Target, a ferredoxin from Parafrankia: MPFVITSACIDVKDGACLGGGCPADCIYEGNRKMYINPDECTECGACAVACPVGAAMIDEMVPDEEQDFIKSEELFFSEVLPGRDEPLGEPGGAAEVGKINADSEFVAAYKK

Starting binder, a 120-residue nanobody: QVQLQESGGGSVQAGGSLRLSCVASGSLSDKVWYDWYRQAPGKQRELVAGIGSNGLAFYGDFVKGRFTISRDNAKNTVYLQMDSLKPEDTAVYYCAAMDLKRRGKEGEYWGHGTQVTVSS

In silico complex, binder last:
Amino acid sequence: MPFVITSACIDVKDGACLGGGCPADCIYEGNRKMYINPDECTECGACAVACPVGAAMIDEMVPDEEQDFIKSEELFFSEVLPGRDEPLGEPGGAAEVGKINADSEFVAAYKK
Amino acid sequence: QVQLQESGGGSVQAGGSLRLSCVASGSLSDKVWYDWYRQAPGKQRELVAGIGSNGLAFYGDFVKGRFTISRDNAKNTVYLQMDSLKPEDTAVYYCAAMDLKRRGKEGEYWGHGTQVTVSS
Repeated sequence: MPFVITSACIDVKDGACLGGGCPADCIYEGNRKMYINPDECTECGACAVACPVGAAMIDEMVPDEEQDFIKSEELFFSEVLPGRDEPLGEPGGAAEVGKINADSEFVAAYKK
Repeated sequence: QVQLQESGGGSVQAGGSLRLSCVASGSLSDKVWYDWYRQAPGKQRELVAGIGSNGLAFYGDFVKGRFTISRDNAKNTVYLQMDSLKPEDTAVYYCAAMDLKRRGKEGEYWGHGTQVTVSS
């Protein structure tokens, strides 16, 4: 089960998760939130340890009120984001693409 | 075991309105995410609107305030109110559901689609 970055990251984006040593480099930076690619995640857990606001957690531990972020992470990679011609898919690492100036539609609409 | 059935499609003149419904039958948890997608011939399927289990609605950029998604949890039904329709809205509209308590593709369900045709 992949890790998921939930609402606590929205409009925070501390970035410590990037320094946690993700083996797949599967943590991507959006406008409001960091996103974990569920198809690339190896379930190592370094992002959850590193995150100072507790936003990153394994899919199975996501509280009921945060469950929508499971799907939101999928959408970020499966839908065509603003400014692009095709979905991100599995880019093979965040270093390959850099900062993505977009969010999933769910996160874009999310109100803290 | 879960089945999604769309209804409400049809033909309408530009500027008109349609209301799509999607009824989910079968065993779903209390945490279900619904989407509406559309696909026109020769084009990729695109997200029209979605509504999270918490009720948060969101829309694709092309909607520009013309459509409204809503849900009735007592009836396991999701709606898409489509106003100010344009010929470019012509497509097959699909309802999709994800049971967030069921992981992977086993929790993902799709309807058969309903045709929407907008004449100029």

The site was a largely helical, acidic face of the target, formed mainly by the stretches from Asp64 to Glu79 and from Glu105 to Tyr110. The binder's Trp33 lay across its middle, against the target's Asp68, Lys71, Ser72, Leu75 and Phe106. CDR2 reached from the target's Asp68 to its Tyr110, while CDR3 lay along its Asp64, Gln67 and Lys71. Numbering is sequential along each chain, with no antibody scheme applied.

All structures and outcomes here were computed, with the models judged at their interface, and none was measured. Each trial mutated the best binder so far, called the incumbent, and was compared with it.

## Trial 1: Asn54→Asp

The binder's Asn54, in CDR2, made a backbone hydrogen bond to the target's Asp68. Asn54→Asp made for a better predicted binder and became the incumbent. The contacts did not explain why. The hydrogen bond gave way to two neighbouring negative charges, and the binder's Glu108 lost its salt bridge to the target's Lys71, although framework Leu47 gained packing on the target's Leu75.

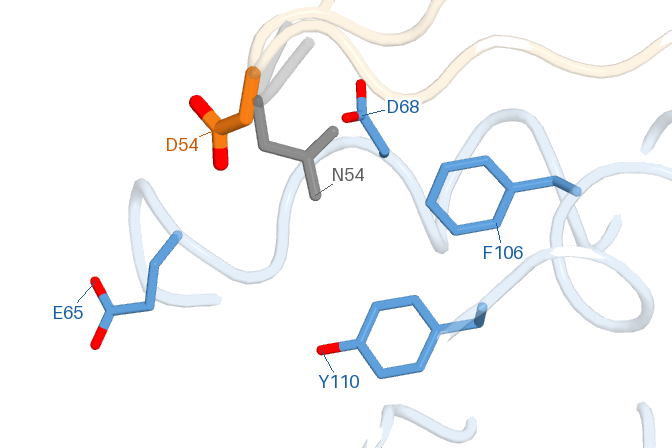
Asn54→Asp near the target's Glu65, Asp68, Phe106 and Tyr110, with the old side chain gray, the new one orange and target residues blue. Throughout, dashed lines are the polar contacts of just the one model drawn; the text counts only contacts that most of the models share.

## Trial 2: Phe58→Arg

Phe58, in CDR2, packed against the target's Leu75, Glu105 and Phe106. With Phe58→Arg, the binder was predicted to bind far less strongly. No reliable pose emerged. Arginine might pair with a glutamate, but it probably could not replace a flat, nonpolar ring against leucine and phenylalanine.

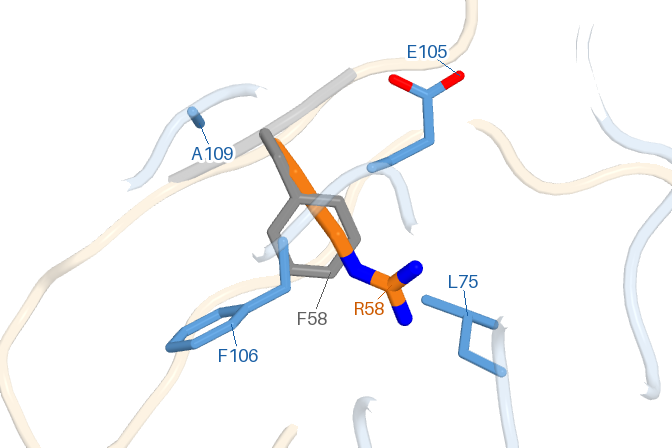
Phe58→Arg overlaid on the incumbent's pose, with the target's Leu75, Glu105, Phe106 and Ala109.

## Trial 3: Met98→Thr

Met98, in CDR3, rested on the target's Lys71. With Met98→Thr, binding was expected to increase, and the mutation was carried forward. Threonine kept the packing and added a hydrogen bond to Lys71, while the binder's Leu47 lost touch with the target's Leu75. A short side chain with a hydroxyl probably suited the lysine better than flexible, nonpolar methionine.

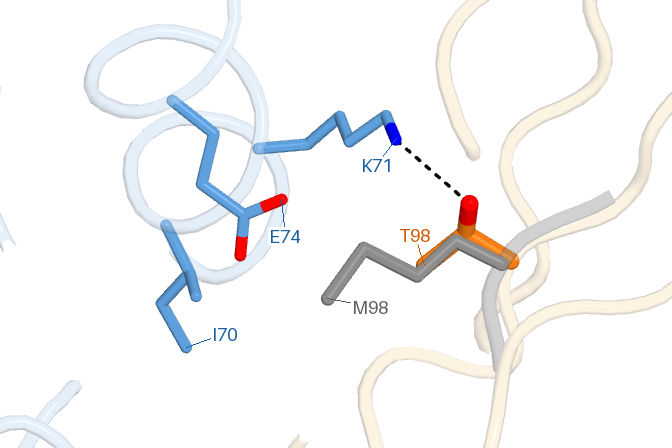
Met98→Thr beside the target's Ile70, Lys71 and Glu74.

## Trial 4: Gly52→Ala

Gly52, in CDR2, only grazed the target's Asp68. Following Gly52→Ala, the modelled complex was less stable. Alanine did pack on the target's Asp68 and Phe106, but added contact need not mean a better fit. Even a methyl group may have crowded this spot or restricted the loop's backbone.

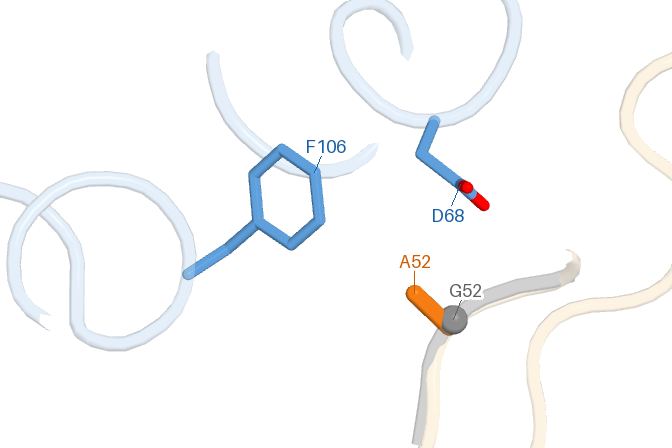
Gly52→Ala with the target's Asp68 and Phe106.

## Trial 5: Ser53→Arg + Leu56→Val

In CDR2, Ser53 hydrogen-bonded to the target's Asp68 through both backbone and side chain, and Leu56 packed on the target's Phe106, Ala109 and Tyr110. The pair was a large downgrade to predicted binding. The binder could not be placed with confidence. Losing the hydroxyl and shortening the leucine could each have hurt, and this trial did not separate them.

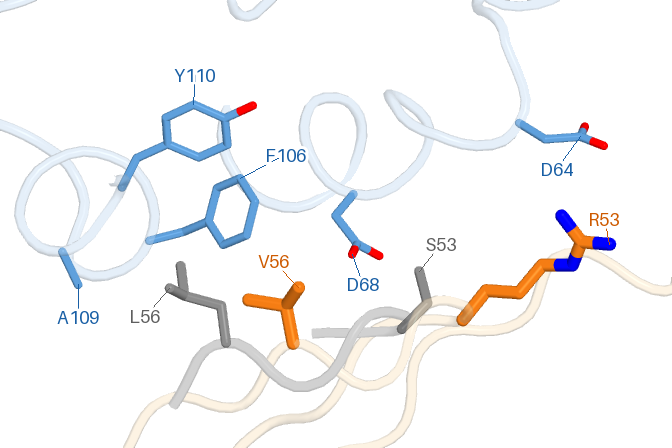
Ser53→Arg + Leu56→Val with the target's Asp64, Asp68, Phe106, Ala109 and Tyr110.

## Trial 6: Ser53→Asn

Ser53→Asn changed only the serine that held the target's Asp68 by two hydrogen bonds. Judged against the incumbent, the variant's predicted hold was far looser. The backbone bond survived, and the binder's Asp54 added another, but the side-chain bond was gone. Serine's short hydroxyl apparently met the carboxylate in a way the longer amide could not.

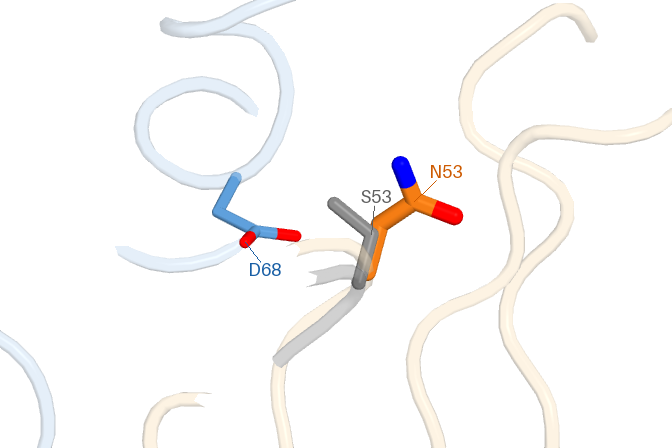
Ser53→Asn next to the target's Asp68.

## Trial 7: Gly52→Lys

Gly52→Lys put a long, positive side chain where glycine just brushed the target's Asp68. It made for a far worse predicted binder, with no dependable pose. As with alanine, lack of room was a likely cause, however attractive the nearby negative charge.

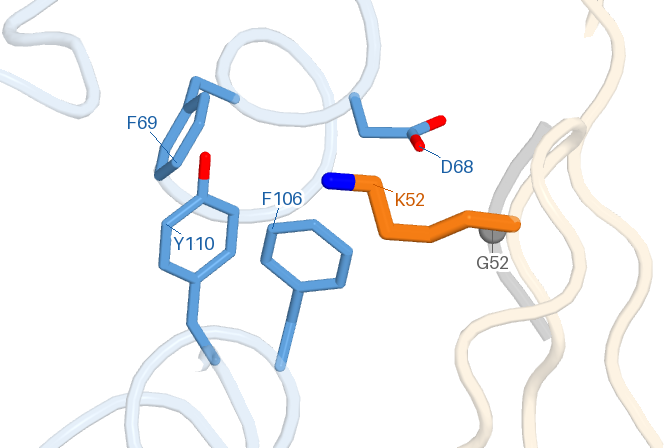
Gly52→Lys overlaid on the incumbent's pose, with the target's Asp68, Phe69, Phe106 and Tyr110.

## Trial 8: Ser53→Arg

Ser53→Arg, this time alone, replaced the hydrogen-bonding partner of the target's Asp68. The variant was predicted to bind much less strongly. It adopted a different pose, with Arg53 forming a salt bridge to the target's Glu96 and a backbone hydrogen bond to its Ala95. Arginine seemed not to fit the original arrangement, and was damaging even without Leu56→Val.

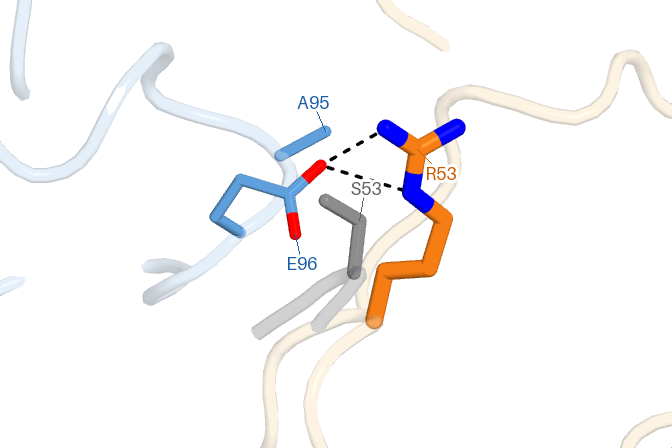
Ser53→Arg with the target's Ala95 and Glu96, the incumbent laid onto the variant's pose.

## Trial 9: Asp35→Leu + Leu56→Asn

Asp35, in CDR1, made only marginal contact with the target's Lys71, while Leu56 covered its Phe106, Ala109 and Tyr110. With both mutations, binding was expected to drop sharply. The modelling settled on no convincing pose. A polar amide is a poor match for a hydrophobic patch, but removing an acid near the lysine may also have contributed.

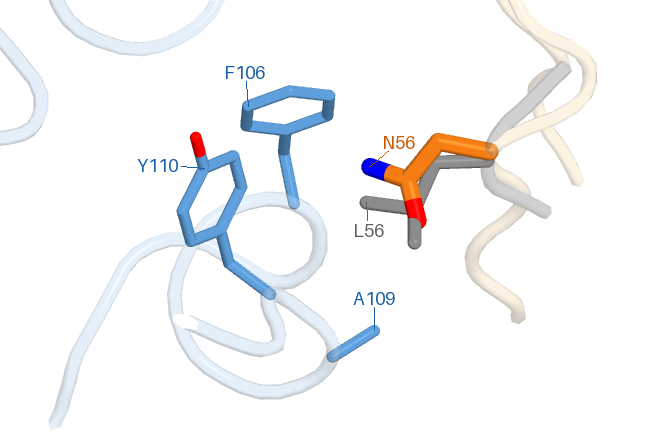
Leu56→Asn overlaid on the incumbent's pose, with the target's Phe106, Ala109 and Tyr110.

## Trial 10: Ser53→Trp

Ser53→Trp exchanged the small hydroxyl bound to the target's Asp68 for a bulky ring. The computed complex was less stable. Tryptophan kept only the backbone bond to Asp68, but packed on the target's Asp64 and Asp68 and hydrogen-bonded to the Asp64 backbone. The binder's Lys31 also gained a salt bridge to Asp64. These additions may have partly offset the missing hydroxyl.

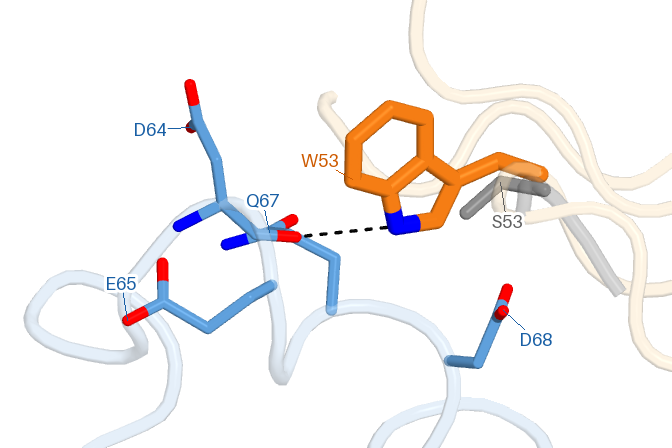
Ser53→Trp with the target's Asp64, Glu65, Gln67 and Asp68.

## Trial 11: Phe58→His + Leu100→Val

Phe58 lay against the target's Leu75, Glu105 and Phe106, and Leu100, in CDR3, against its Gln67 and Asp68. Together the mutations amounted to a major downgrade in predicted binding. No trustworthy pose was found. Both reduced nonpolar surface at the interface, so either or both could have been responsible.

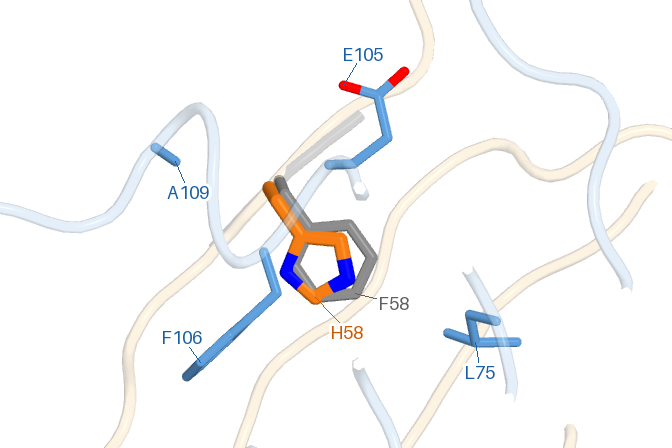
Phe58→His with the target's Leu75, Glu105, Phe106 and Ala109.

## Trial 12: Phe58→Arg

Phe58→Arg was tried again, now with Thr98 in the binder, removing the ring that sat on the target's Leu75, Glu105 and Phe106. The predicted grip was far looser than the incumbent's. The pose was again uncertain, suggesting that the gain in CDR3 could not make up for this packing.

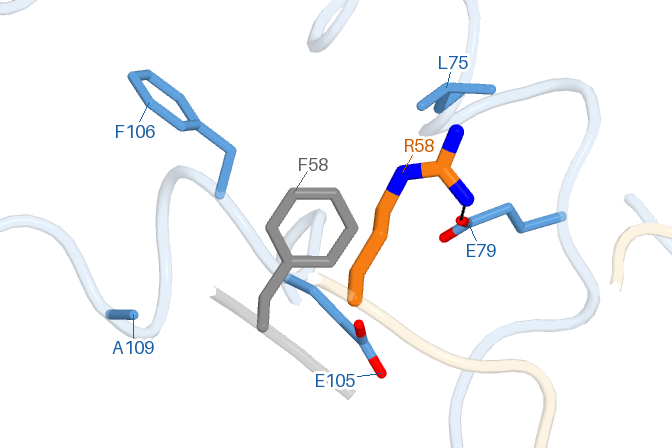
Phe58→Arg with the target's Leu75, Glu79, Glu105, Phe106 and Ala109.

## Trial 13: Ala57→Phe

Ala57, in CDR2, scarcely reached the target's Ala109. Ala57→Phe gave a much worse binder in the prediction. Phenylalanine made the same faint contact, so the contacts offered no explanation. The ring may have disturbed the loop between the binder's Leu56 and Phe58.

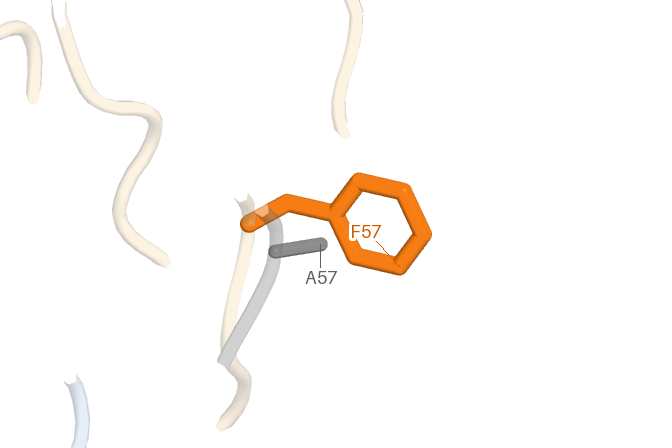
Ala57→Phe, with no target residue near enough to be drawn.

## Trial 14: Lys31→Arg + Gly104→Arg

Lys31, in CDR1, packed on the target's Asp64, while Gly104, in CDR3, had no consistent contact. The double mutant was predicted to bind more strongly and became the incumbent.

Arg31 kept the packing and hydrogen-bonded to the Asp64 backbone. Arg104 packed on the target's Pro38 and formed salt bridges with its Asp39 and Glu74. The binder's Lys105 also paired with Asp39, although its Asp30 came close to the like-charged Asp64. Long, positive side chains plausibly suited this acidic rim, but neither mutation was tested alone.

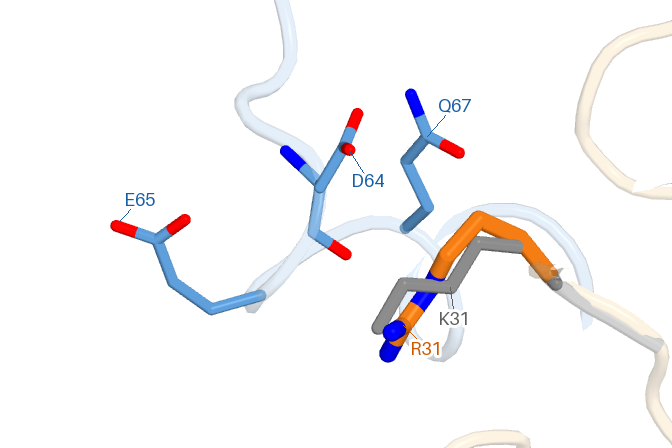
Lys31→Arg with the target's Asp64, Glu65 and Gln67.

## Trial 15: Ser53→Gln

Ser53→Gln placed a long amide where serine made its two bonds to the target's Asp68. Binding was expected to decrease relative to the incumbent. Like tryptophan, glutamine kept the backbone bond, packed on Asp68 and hydrogen-bonded to the target's Asp64 backbone. The binder's Arg31 traded its bond to that backbone for a salt bridge, and its Lys105 switched from the target's Asp39 to Glu74. The missing side-chain bond to Asp68 was again the likely cost.

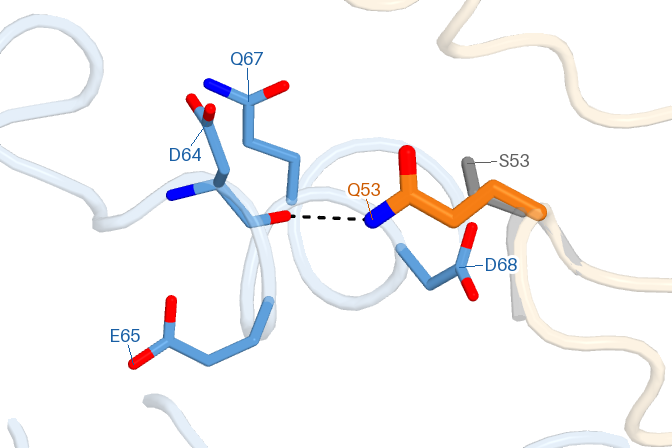
Ser53→Gln with the target's Asp64, Glu65, Gln67 and Asp68.

## Trial 16: Tyr59→His

Tyr59, in CDR2, lightly touched the target's Glu105. Following Tyr59→His, the modelled complex was about equally stable, and the incumbent stayed. Histidine was just as peripheral, which probably explained the tolerance. Elsewhere, the binder's Tyr37 lost its hold on the target's Glu79 as Leu47 packed there, and a regained salt bridge from the binder's Glu108 to the target's Lys71 disappeared.

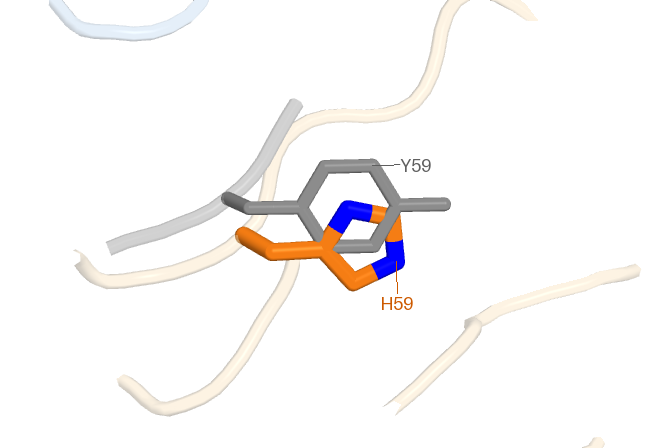
Tyr59→His, with no target residue within drawing range.

## Trial 17: Phe58→Trp

Phe58→Trp enlarged the ring that contacted the target's Leu75, Glu105 and Phe106. It was a steep downgrade to computed binding. Tryptophan kept the first two contacts but lost Phe106. The binder's Leu56 came off the target's Ala109 and its Glu108 off Lys71, while new packing appeared on the target's Pro2, Gln67 and Ile70. The larger ring probably shifted the binder, so aromatic character alone was not enough.

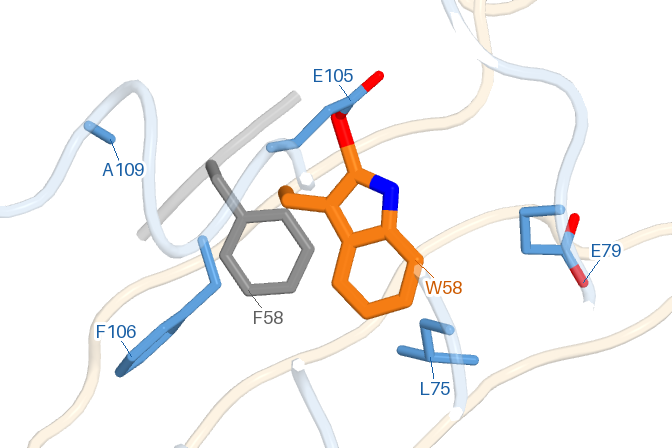
Phe58→Trp with the target's Leu75, Glu79, Glu105, Phe106 and Ala109.

## Trial 18: Leu100→Pro

Leu100 packed along the target's Gln67 and Asp68. With Leu100→Pro, the predicted hold was much looser, and no pose could be assigned with confidence. Proline has less reach and constrains the backbone, so it may have both removed packing and bent CDR3.

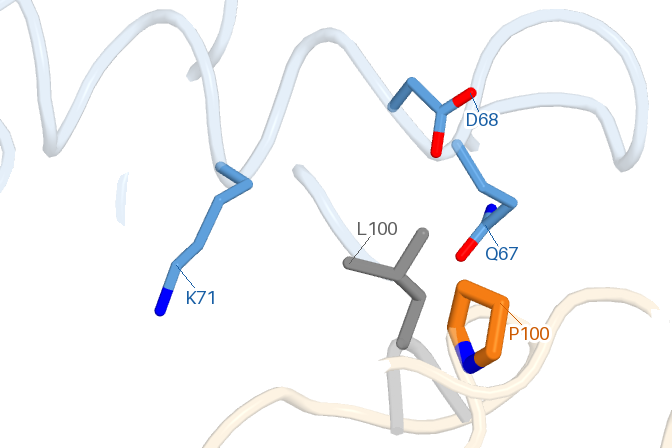
Leu100→Pro with the target's Gln67, Asp68 and Lys71.

## Trial 19: Leu56→Tyr

Leu56 nestled against the target's Phe106, Ala109 and Tyr110. Leu56→Tyr made for a far poorer predicted binder. Tyrosine kept both aromatic partners but lost Ala109, while the binder's Arg104 gained contact with the target's Pro2. The rigid ring probably fitted this patch less closely than branched leucine.

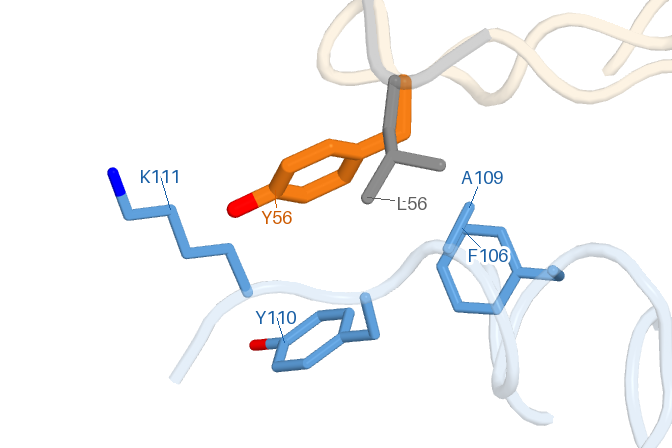
Leu56→Tyr with the target's Phe106, Ala109, Tyr110 and Lys111.

## The resulting design

The best design overall came from trial 14 and carried Lys31→Arg + Asn54→Asp + Met98→Thr + Gly104→Arg. It was predicted to bind far better than the starting nanobody, with a confidently modelled interface.

Final sequence: QVQLQESGGGSVQAGGSLRLSCVASGSLSDRVWYDWYRQAPGKQRELVAGIGSDGLAFYGDFVKGRFTISRDNAKNTVYLQMDSLKPEDTAVYYCAATDLKRRRKEGEYWGHGTQVTVSS

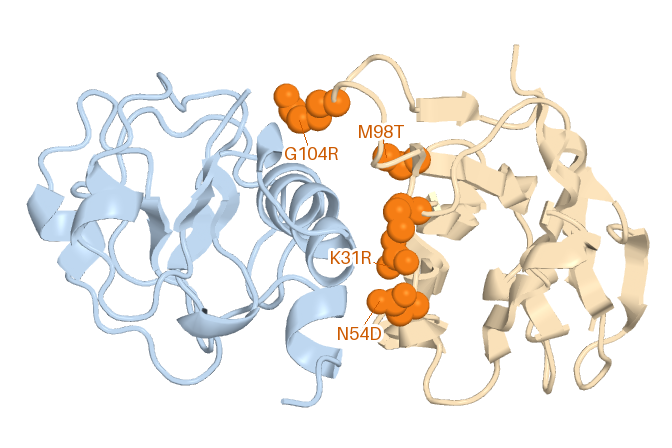
The final complex, with the target pale blue, the binder pale orange and side chains that differ from the start as orange spheres.

## What the target wants

The predictions favored a closely fitted nonpolar centre, with the binder's Phe58 on the target's Leu75 and Phe106, and its Leu56 on Phe106, Ala109 and Tyr110. The binder's Leu100 was likewise best left against the target's Gln67 and Asp68. The binder's Trp33 and Tyr37 also carried contacts but were never varied.

Among polar contacts, the predictions favored short hydroxyl side chains, with the binder's Ser53 on the target's Asp68 and its Thr98 on Lys71. At the rim they favored arginines at binder positions 31 and 104, tested only together, facing the target's Asp64, Asp39 and Glu74. Aspartate was preferred to asparagine at binder position 54, for unclear reasons.

The changes to avoid, by these predictions, were side chains at Gly52, replacements for Ser53, larger rings at Leu56, Ala57 or Phe58, and proline at Leu100. Despite the target's acidity, positive charge fared very poorly in the models at binder positions 52, 53 and 58, where fit appeared to matter more.